# Side-chain replacements in a minibinder against a tetratricopeptide repeat protein

The surface covered by the binder is a stretch of helices and connecting loops on a tetratricopeptide repeat protein from Nitrospirota. An 89-residue minibinder meets it with two helices and the loop between them. All structures and binding effects here are computed, not measured, and may be mistaken.

Target sequence: MNETNALSLTQETDLSSGEGVMVPAPLSEPPQLTINTAASTEIPDAHESYERATTLKNVGLFRQAAEHFEKAAQDIAFALKGLAQMGLCLKKSGQLEDAVAAFRKALHVPSATSKEQVQILYLLGRTLESLERMPEALEAYRWLRREAPEYRDVAQRIESLSTRKRG

Starting binder: MARARRPTREERREEERLERRRREADEQLEALYDEAYARAKASGAPAFMGVENMTPEERETYEQLQAEIEEIDRAIERLRARYRRARRR

This is the structural model for those sequences.
Amino acid sequence: MNETNALSLTQETDLSSGEGVMVPAPLSEPPQLTINTAASTEIPDAHESYERATTLKNVGLFRQAAEHFEKAAQDIAFALKGLAQMGLCLKKSGQLEDAVAAFRKALHVPSATSKEQVQILYLLGRTLESLERMPEALEAYRWLRREAPEYRDVAQRIESLSTRKRG
Amino acid sequence: MARARRPTREERREEERLERRRREADEQLEALYDEAYARAKASGAPAFMGVENMTPEERETYEQLQAEIEEIDRAIERLRARYRRARRR
């Protein structure tokens, strides 16, 4: 029941972070860009940028993927998932401070559902722990727990951080 | 190959005191988060950004508690280092 992927998500997700909002949709080989962008005020090609980023992520080019996810996120329709994926790619490439910033931006996107917020809060907390920014990690986990008390790994992490430094 | 010794009775008591104070500070942080969360939900504000939902007075208390926890954590680390550092009989 609490068998959720929380544990596997936290440990294996650092590697396979594609399970959340990030679906590996391959292929940017479709070369056709017959997009009519006249008068467009949105970010043209946000969908294309997202697909390109996903392809780059799937082959492990995380820094390049993050750049394209960031471009996609300028379009409101991709703001949430683009920022979340950007954060994951930055985390996977070791740019942990930038990943924190991306996750925080994602949490400010108004369209995020409670479920999406919980997923992003968890990733934010794990990234902050890796940076040894424990007070901020605890903050994220405590907020997460109020949204989803059943996120069992979070309760264990909160307790661990609240009683840290045992040695 | 360090050979830690057992802490003395006095060291154990001091560690327990520090841990108790740390728990009390954490409980106060929990109360601040509870109030900030309830306030955000009642007002329809975004549910995240804990300290951003705190009043200025609450934020000052939050920062004081965080600093206290950091000092306690350093004190616990120094205490544990004393009995873990050197072997003795």

Initially, the binder's first helix lies along target Glu139, Arg142, Trp143, Arg145, Arg146 and Glu147. Its loop reaches target Leu107 and His108, and its second helix meets Lys165. Every replacement is in the binder, and each mutant is compared with the working design, the best so far.

## D26N+A36I

Predicted binding stays about level with D26N+A36I. Binder Asn26 keeps a hydrogen bond to target Arg142 in place of the aspartate's salt bridge, while Ile36 packs against target Trp143, which alanine only grazed. The changes may offset each other, or both may matter little. Neither is kept.

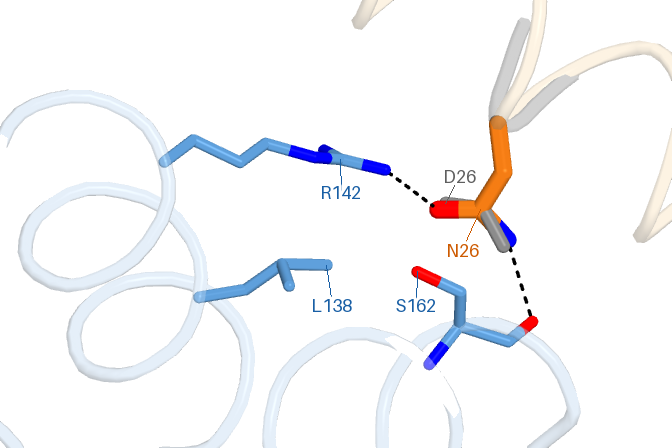
D26N near target Arg142 and Ser162, with the old side chain gray, the new one orange and target residues blue. Here and below, any dashes link polar atoms that lie close in one sampled model; the text follows the consensus of the predictions, so the two can differ.

## D26T+Y33F+Y37N

D26T+Y33F+Y37N appears unfavorable to predicted binding and is dropped. The mutant has no reliable pose, so only the original contacts can be read. Threonine cannot supply binder Asp26's salt bridge, and asparagine lacks the ring that Tyr37 lays against target Trp143, Arg146 and Glu147. Either loss could outweigh the removal of a hydroxyl at position 33.

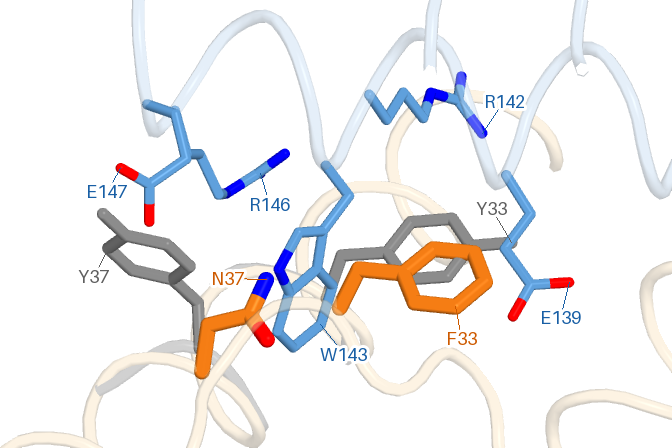
Y33F and Y37N, overlaid on the earlier pose, beside target Arg142, Trp143 and Arg146.

## E30I+Y37L+F48M

Computed affinity is reduced after E30I+Y37L+F48M, and the mutant is discarded without a dependable pose. Binder Glu30 pairs with target Arg142, Arg145 and Arg146, a positive cluster poorly suited to isoleucine. The aromatic rings of binder Tyr37 and Phe48 also disappear from around target Trp143, so the cause cannot be singled out.

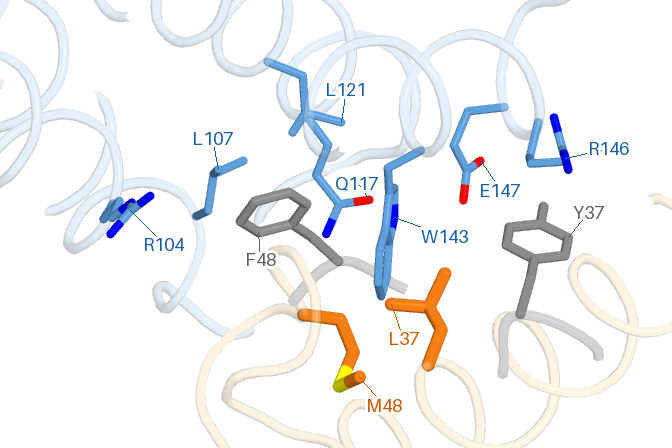
F48M and Y37L near target Leu107, Trp143 and Arg146.

## R22Y+M49T

Modelled binding rises with R22Y+M49T, which becomes the working design. Binder Tyr22 preserves arginine's hydrogen bond to the backbone of target Ser162 and adds packing against Arg166. That target arginine also gains a salt bridge from binder Asp73 and packing from Ile76, perhaps because a competing positive charge has gone. In the loop, Thr49 gives up methionine's packing on target His108.

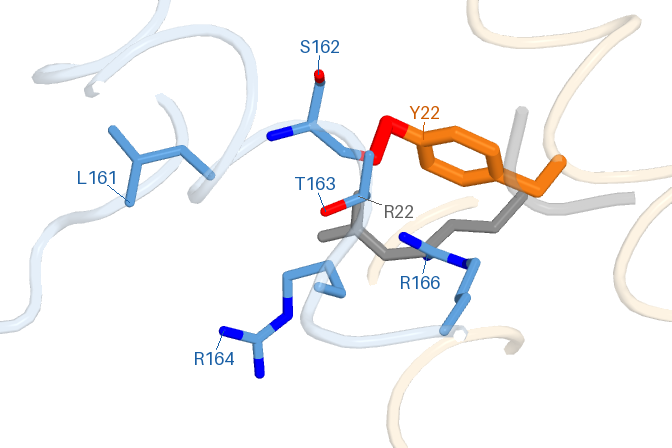
R22Y beside target Ser162, Arg164 and Arg166.

## Y33R+D73E

Y33R+D73E seems to matter little for predicted binding and is not retained. Binder Arg33 forms a salt bridge with target Glu139 but sits near the like charge of Arg142. Glu73 pairs with target Lys165 instead of Arg164 and Arg166, and binder Tyr22 loses its contacts. Gains and losses plausibly cancel.

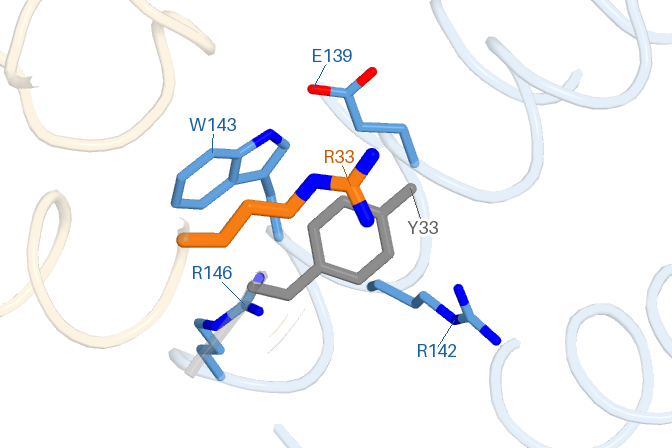
Y33R among target Glu139, Arg142, Trp143 and Arg146.

## E19Q+A36G+Y37I

Expected affinity is greatly reduced after E19Q+A36G+Y37I, and the mutant, lacking a credible pose, is rejected. Binder Glu19 has no steady contact to lose. Isoleucine, however, cannot reproduce Tyr37's packing on target Trp143 and Arg146 together with its hydrogen bond to the Arg146 backbone. Glycine at 36 may also loosen the helix.

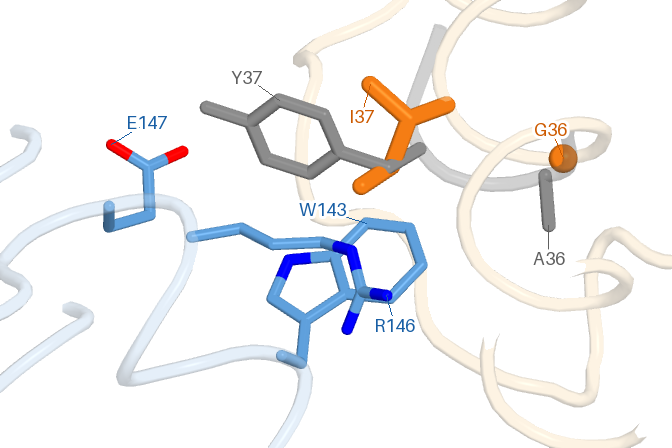
Y37I and A36G, overlaid on the earlier pose, near target Trp143, Arg146 and Glu147.

## P46D+T49V

Predicted binding drops with P46D+T49V, so the working design stands. Binder Pro46 and Thr49 only brush the target around Leu107 and His108, and the mutant's placement is uncertain, so contacts do not explain the result. Losing proline's rigidity or threonine's hydroxyl might reshape the loop.

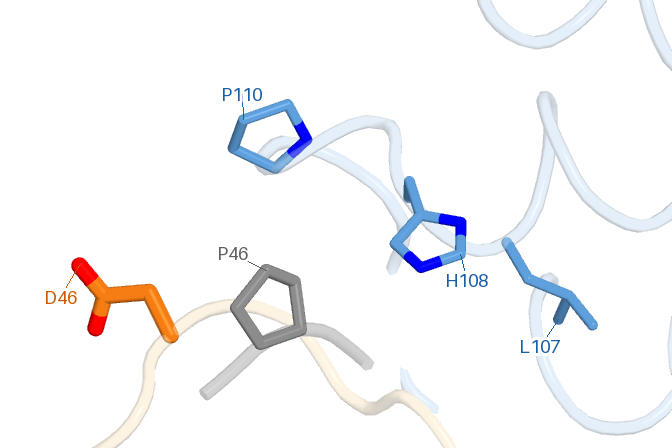
P46D, overlaid on the earlier pose, near target Leu107, His108 and Pro110.

## D26Y+A40V

In the model, D26Y+A40V appears unfavorable to binding and is set aside, with no trustworthy pose. Tyrosine puts a bulky neutral ring where binder Asp26 pairs with target Arg142. Valine enlarges a side chain already resting on target Trp143. This mutant alone cannot separate the two effects.

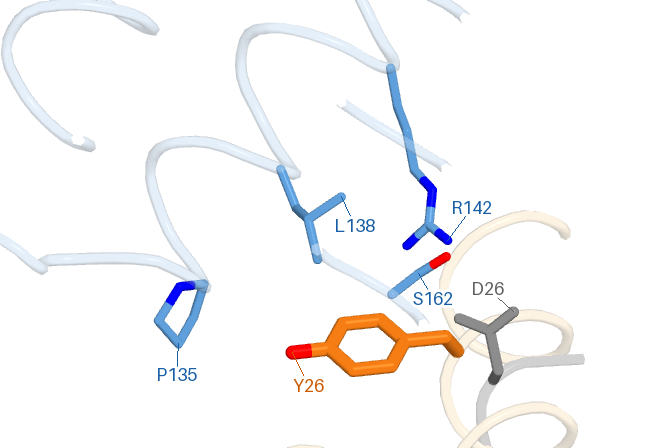
D26Y near target Leu138, Arg142 and Ser162.

## Y33F+A40V+A47T

Computed affinity improves after Y33F+A40V+A47T, and all three are carried forward. Binder Phe33 extends its packing from target Glu139 and Arg142 to Trp143 and Arg146. Val40 stays against Trp143, and Thr47 makes only glancing contacts. Since Phe33 and Val40 are tolerated here, their earlier setbacks more likely arose from the accompanying replacements at 26 and 37.

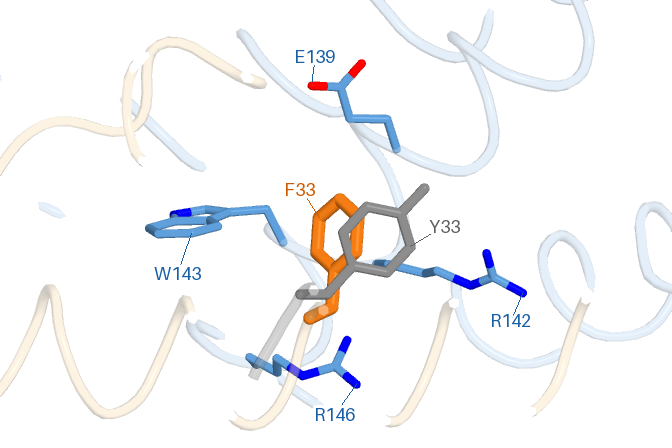
Y33F against target Glu139, Arg142, Trp143 and Arg146.

## L29V+P46R+F48L

Modelled binding rises with L29V+P46R+F48L, the new working design. Where proline had no steady contact, binder Arg46 hydrogen-bonds to target Gln117 and forms a salt bridge with Glu147, which binder Lys41 relinquishes. Val29 packs against target Arg142. Leu48 largely withdraws from target Trp143, but binder Thr49 now packs there. The arginine is a plausible contributor, though it is not tested alone.

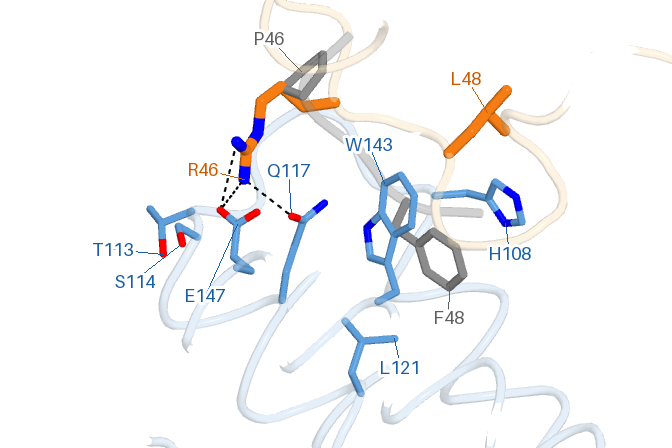
P46R and F48L near target Gln117, Trp143 and Glu147.

## L48K

L48K appears favorable to predicted binding and is adopted. Like leucine, binder Lys48 only skims target His108 and Trp143, so direct contacts do not account for the gain. Nearby, binder Thr49 reaches target Gln117, and the Val51 backbone hydrogen-bonds to target Glu139 as binder Tyr62 lets go of it. Lysine may suit a largely exposed position and let the loop settle differently.

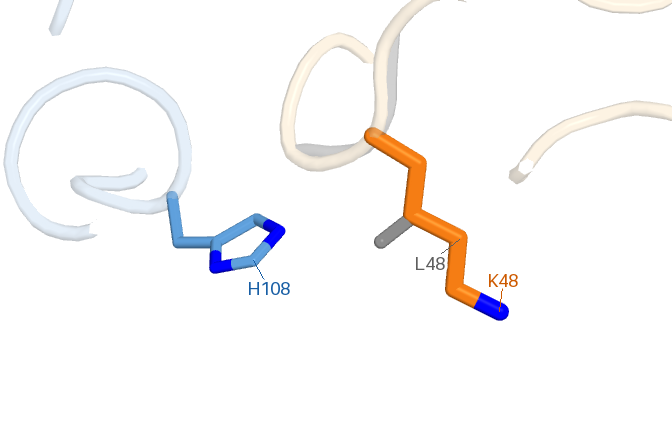
L48K near target His108.

## A36G+R46K+Y62W

Predicted affinity falls steeply after A36G+R46K+Y62W, which yields no reliable pose and is discarded. Glycine removes binder Ala36's packing on target Trp143. Lysine keeps the charge of Arg46 but may not match its fit among target Ser114, Gln117 and Glu147, and tryptophan adds bulk at a marginal contact. Both mutants carrying Gly36 fare very poorly, which casts suspicion on it without isolating it.

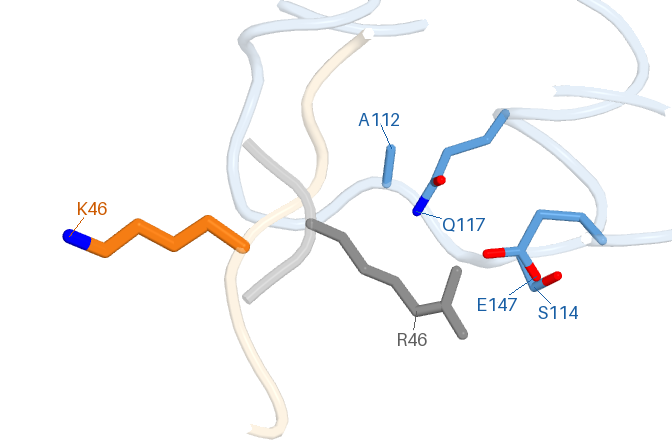
R46K near target Ser114, Gln117 and Glu147.

## D26V+E52A+Y62K

Computed binding drops with D26V+E52A+Y62K, and the mutant is not kept. The binder adopts a different pose, with Val26 against target Thr55, while Ala52 and Lys62 make no steady contact. Losing both Asp26's salt bridge to target Arg142 and Glu52's hydrogen bond to target His108 may leave too little to specify the original site.

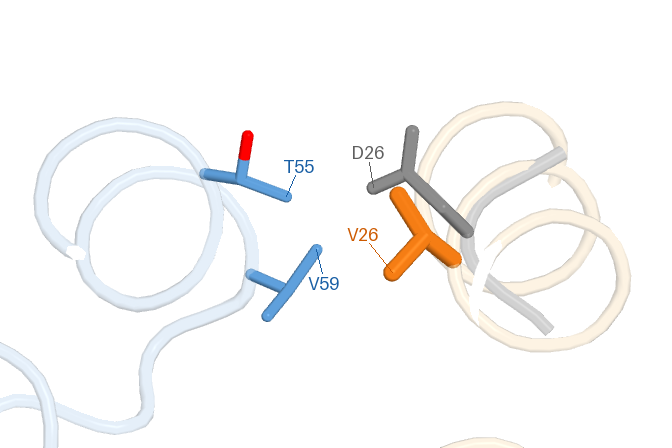
D26V near target Thr55 and Val59, with the old binder overlaid on the new pose.

## Y37H

Y37H seems roughly neutral for predicted binding, and tyrosine stays. Binder His37 still packs against target Trp143, Arg146 and Glu147, exchanging a hydrogen bond to the Arg146 backbone for one to Glu147. Given the poorer mutants carrying asparagine, leucine or isoleucine, this suggests that the site prefers a flat ring with a polar group.

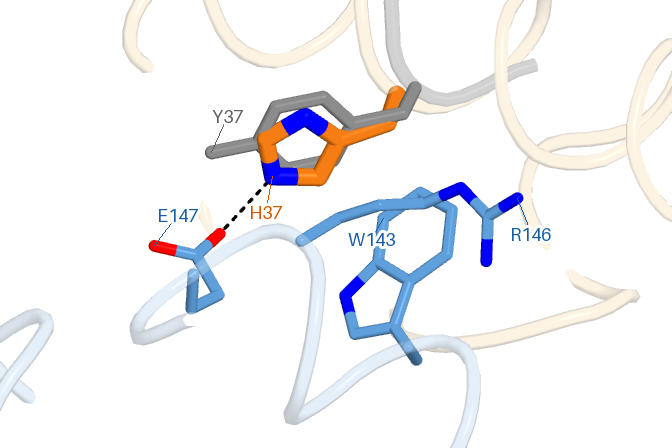
Y37H against target Trp143, Arg146 and Glu147.

## E19I+N53A

Expected affinity improves after E19I+N53A, and both are retained. Binder Ile19 just reaches target Arg166, and Ala53 packs on target Trp143 as asparagine did. Small contacts elsewhere are both gained and lost, offering no clear explanation. Removing a polar amide from beside the tryptophan ring may help.

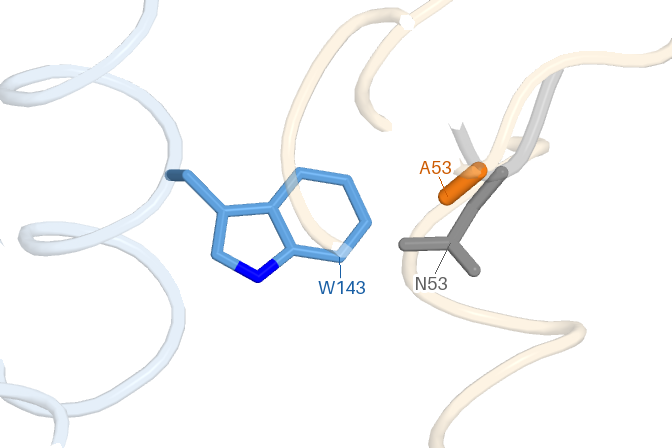
N53A beside target Trp143.

## The final design

This last mutant is the best overall and is predicted to bind far better than the starting binder, with a confidently modelled interface. Relative to the start, it carries E19I+R22Y+L29V+Y33F+A40V+P46R+A47T+F48K+M49T+N53A.

Final binder: MARARRPTREERREEERLIRRYREADEQVEALFDEAYARVKASGARTKTGVEAMTPEERETYEQLQAEIEEIDRAIERLRARYRRARRR

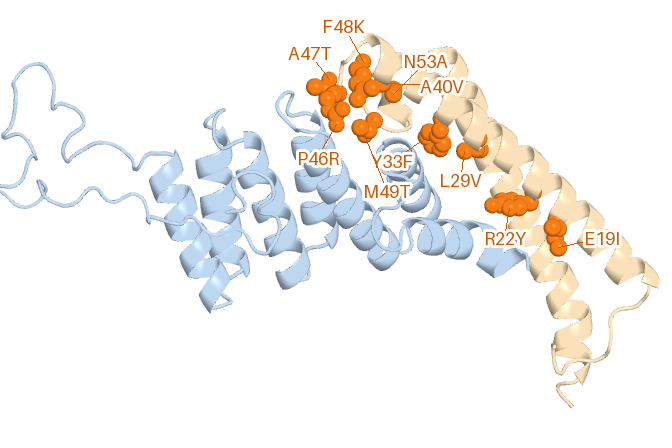
The final complex, with the target pale blue, the binder pale orange and side chains that differ from the start as orange spheres.

## What the target asks of a binder

The predictions favor acidic residues facing the target's arginine cluster: binder Asp26, Glu30 and Asp34 pair with Arg142, Arg145 and Arg146. Asparagine appears tolerable at 26, whereas threonine, tyrosine and valine occur only in poorer mutants.

Target Trp143 is the center of the packing. The favored arrangement surrounds it with phenylalanine at binder position 33, a polar aromatic ring at 37, and compact side chains at 36, 40, 49 and 53.

At one edge, the best design offers Arg46 to target Gln117 and Glu147, and Glu52 to target His108, with lysine preferred over leucine at the lightly engaged position 48. At the other, binder Tyr22, Asp73 and Ile76 gather around target Arg166.

The predictions argue against glycine at 36, non-aromatic residues at 37 and hydrophobic replacements for the interface acids, although each of these warnings rests on mutants with several changes.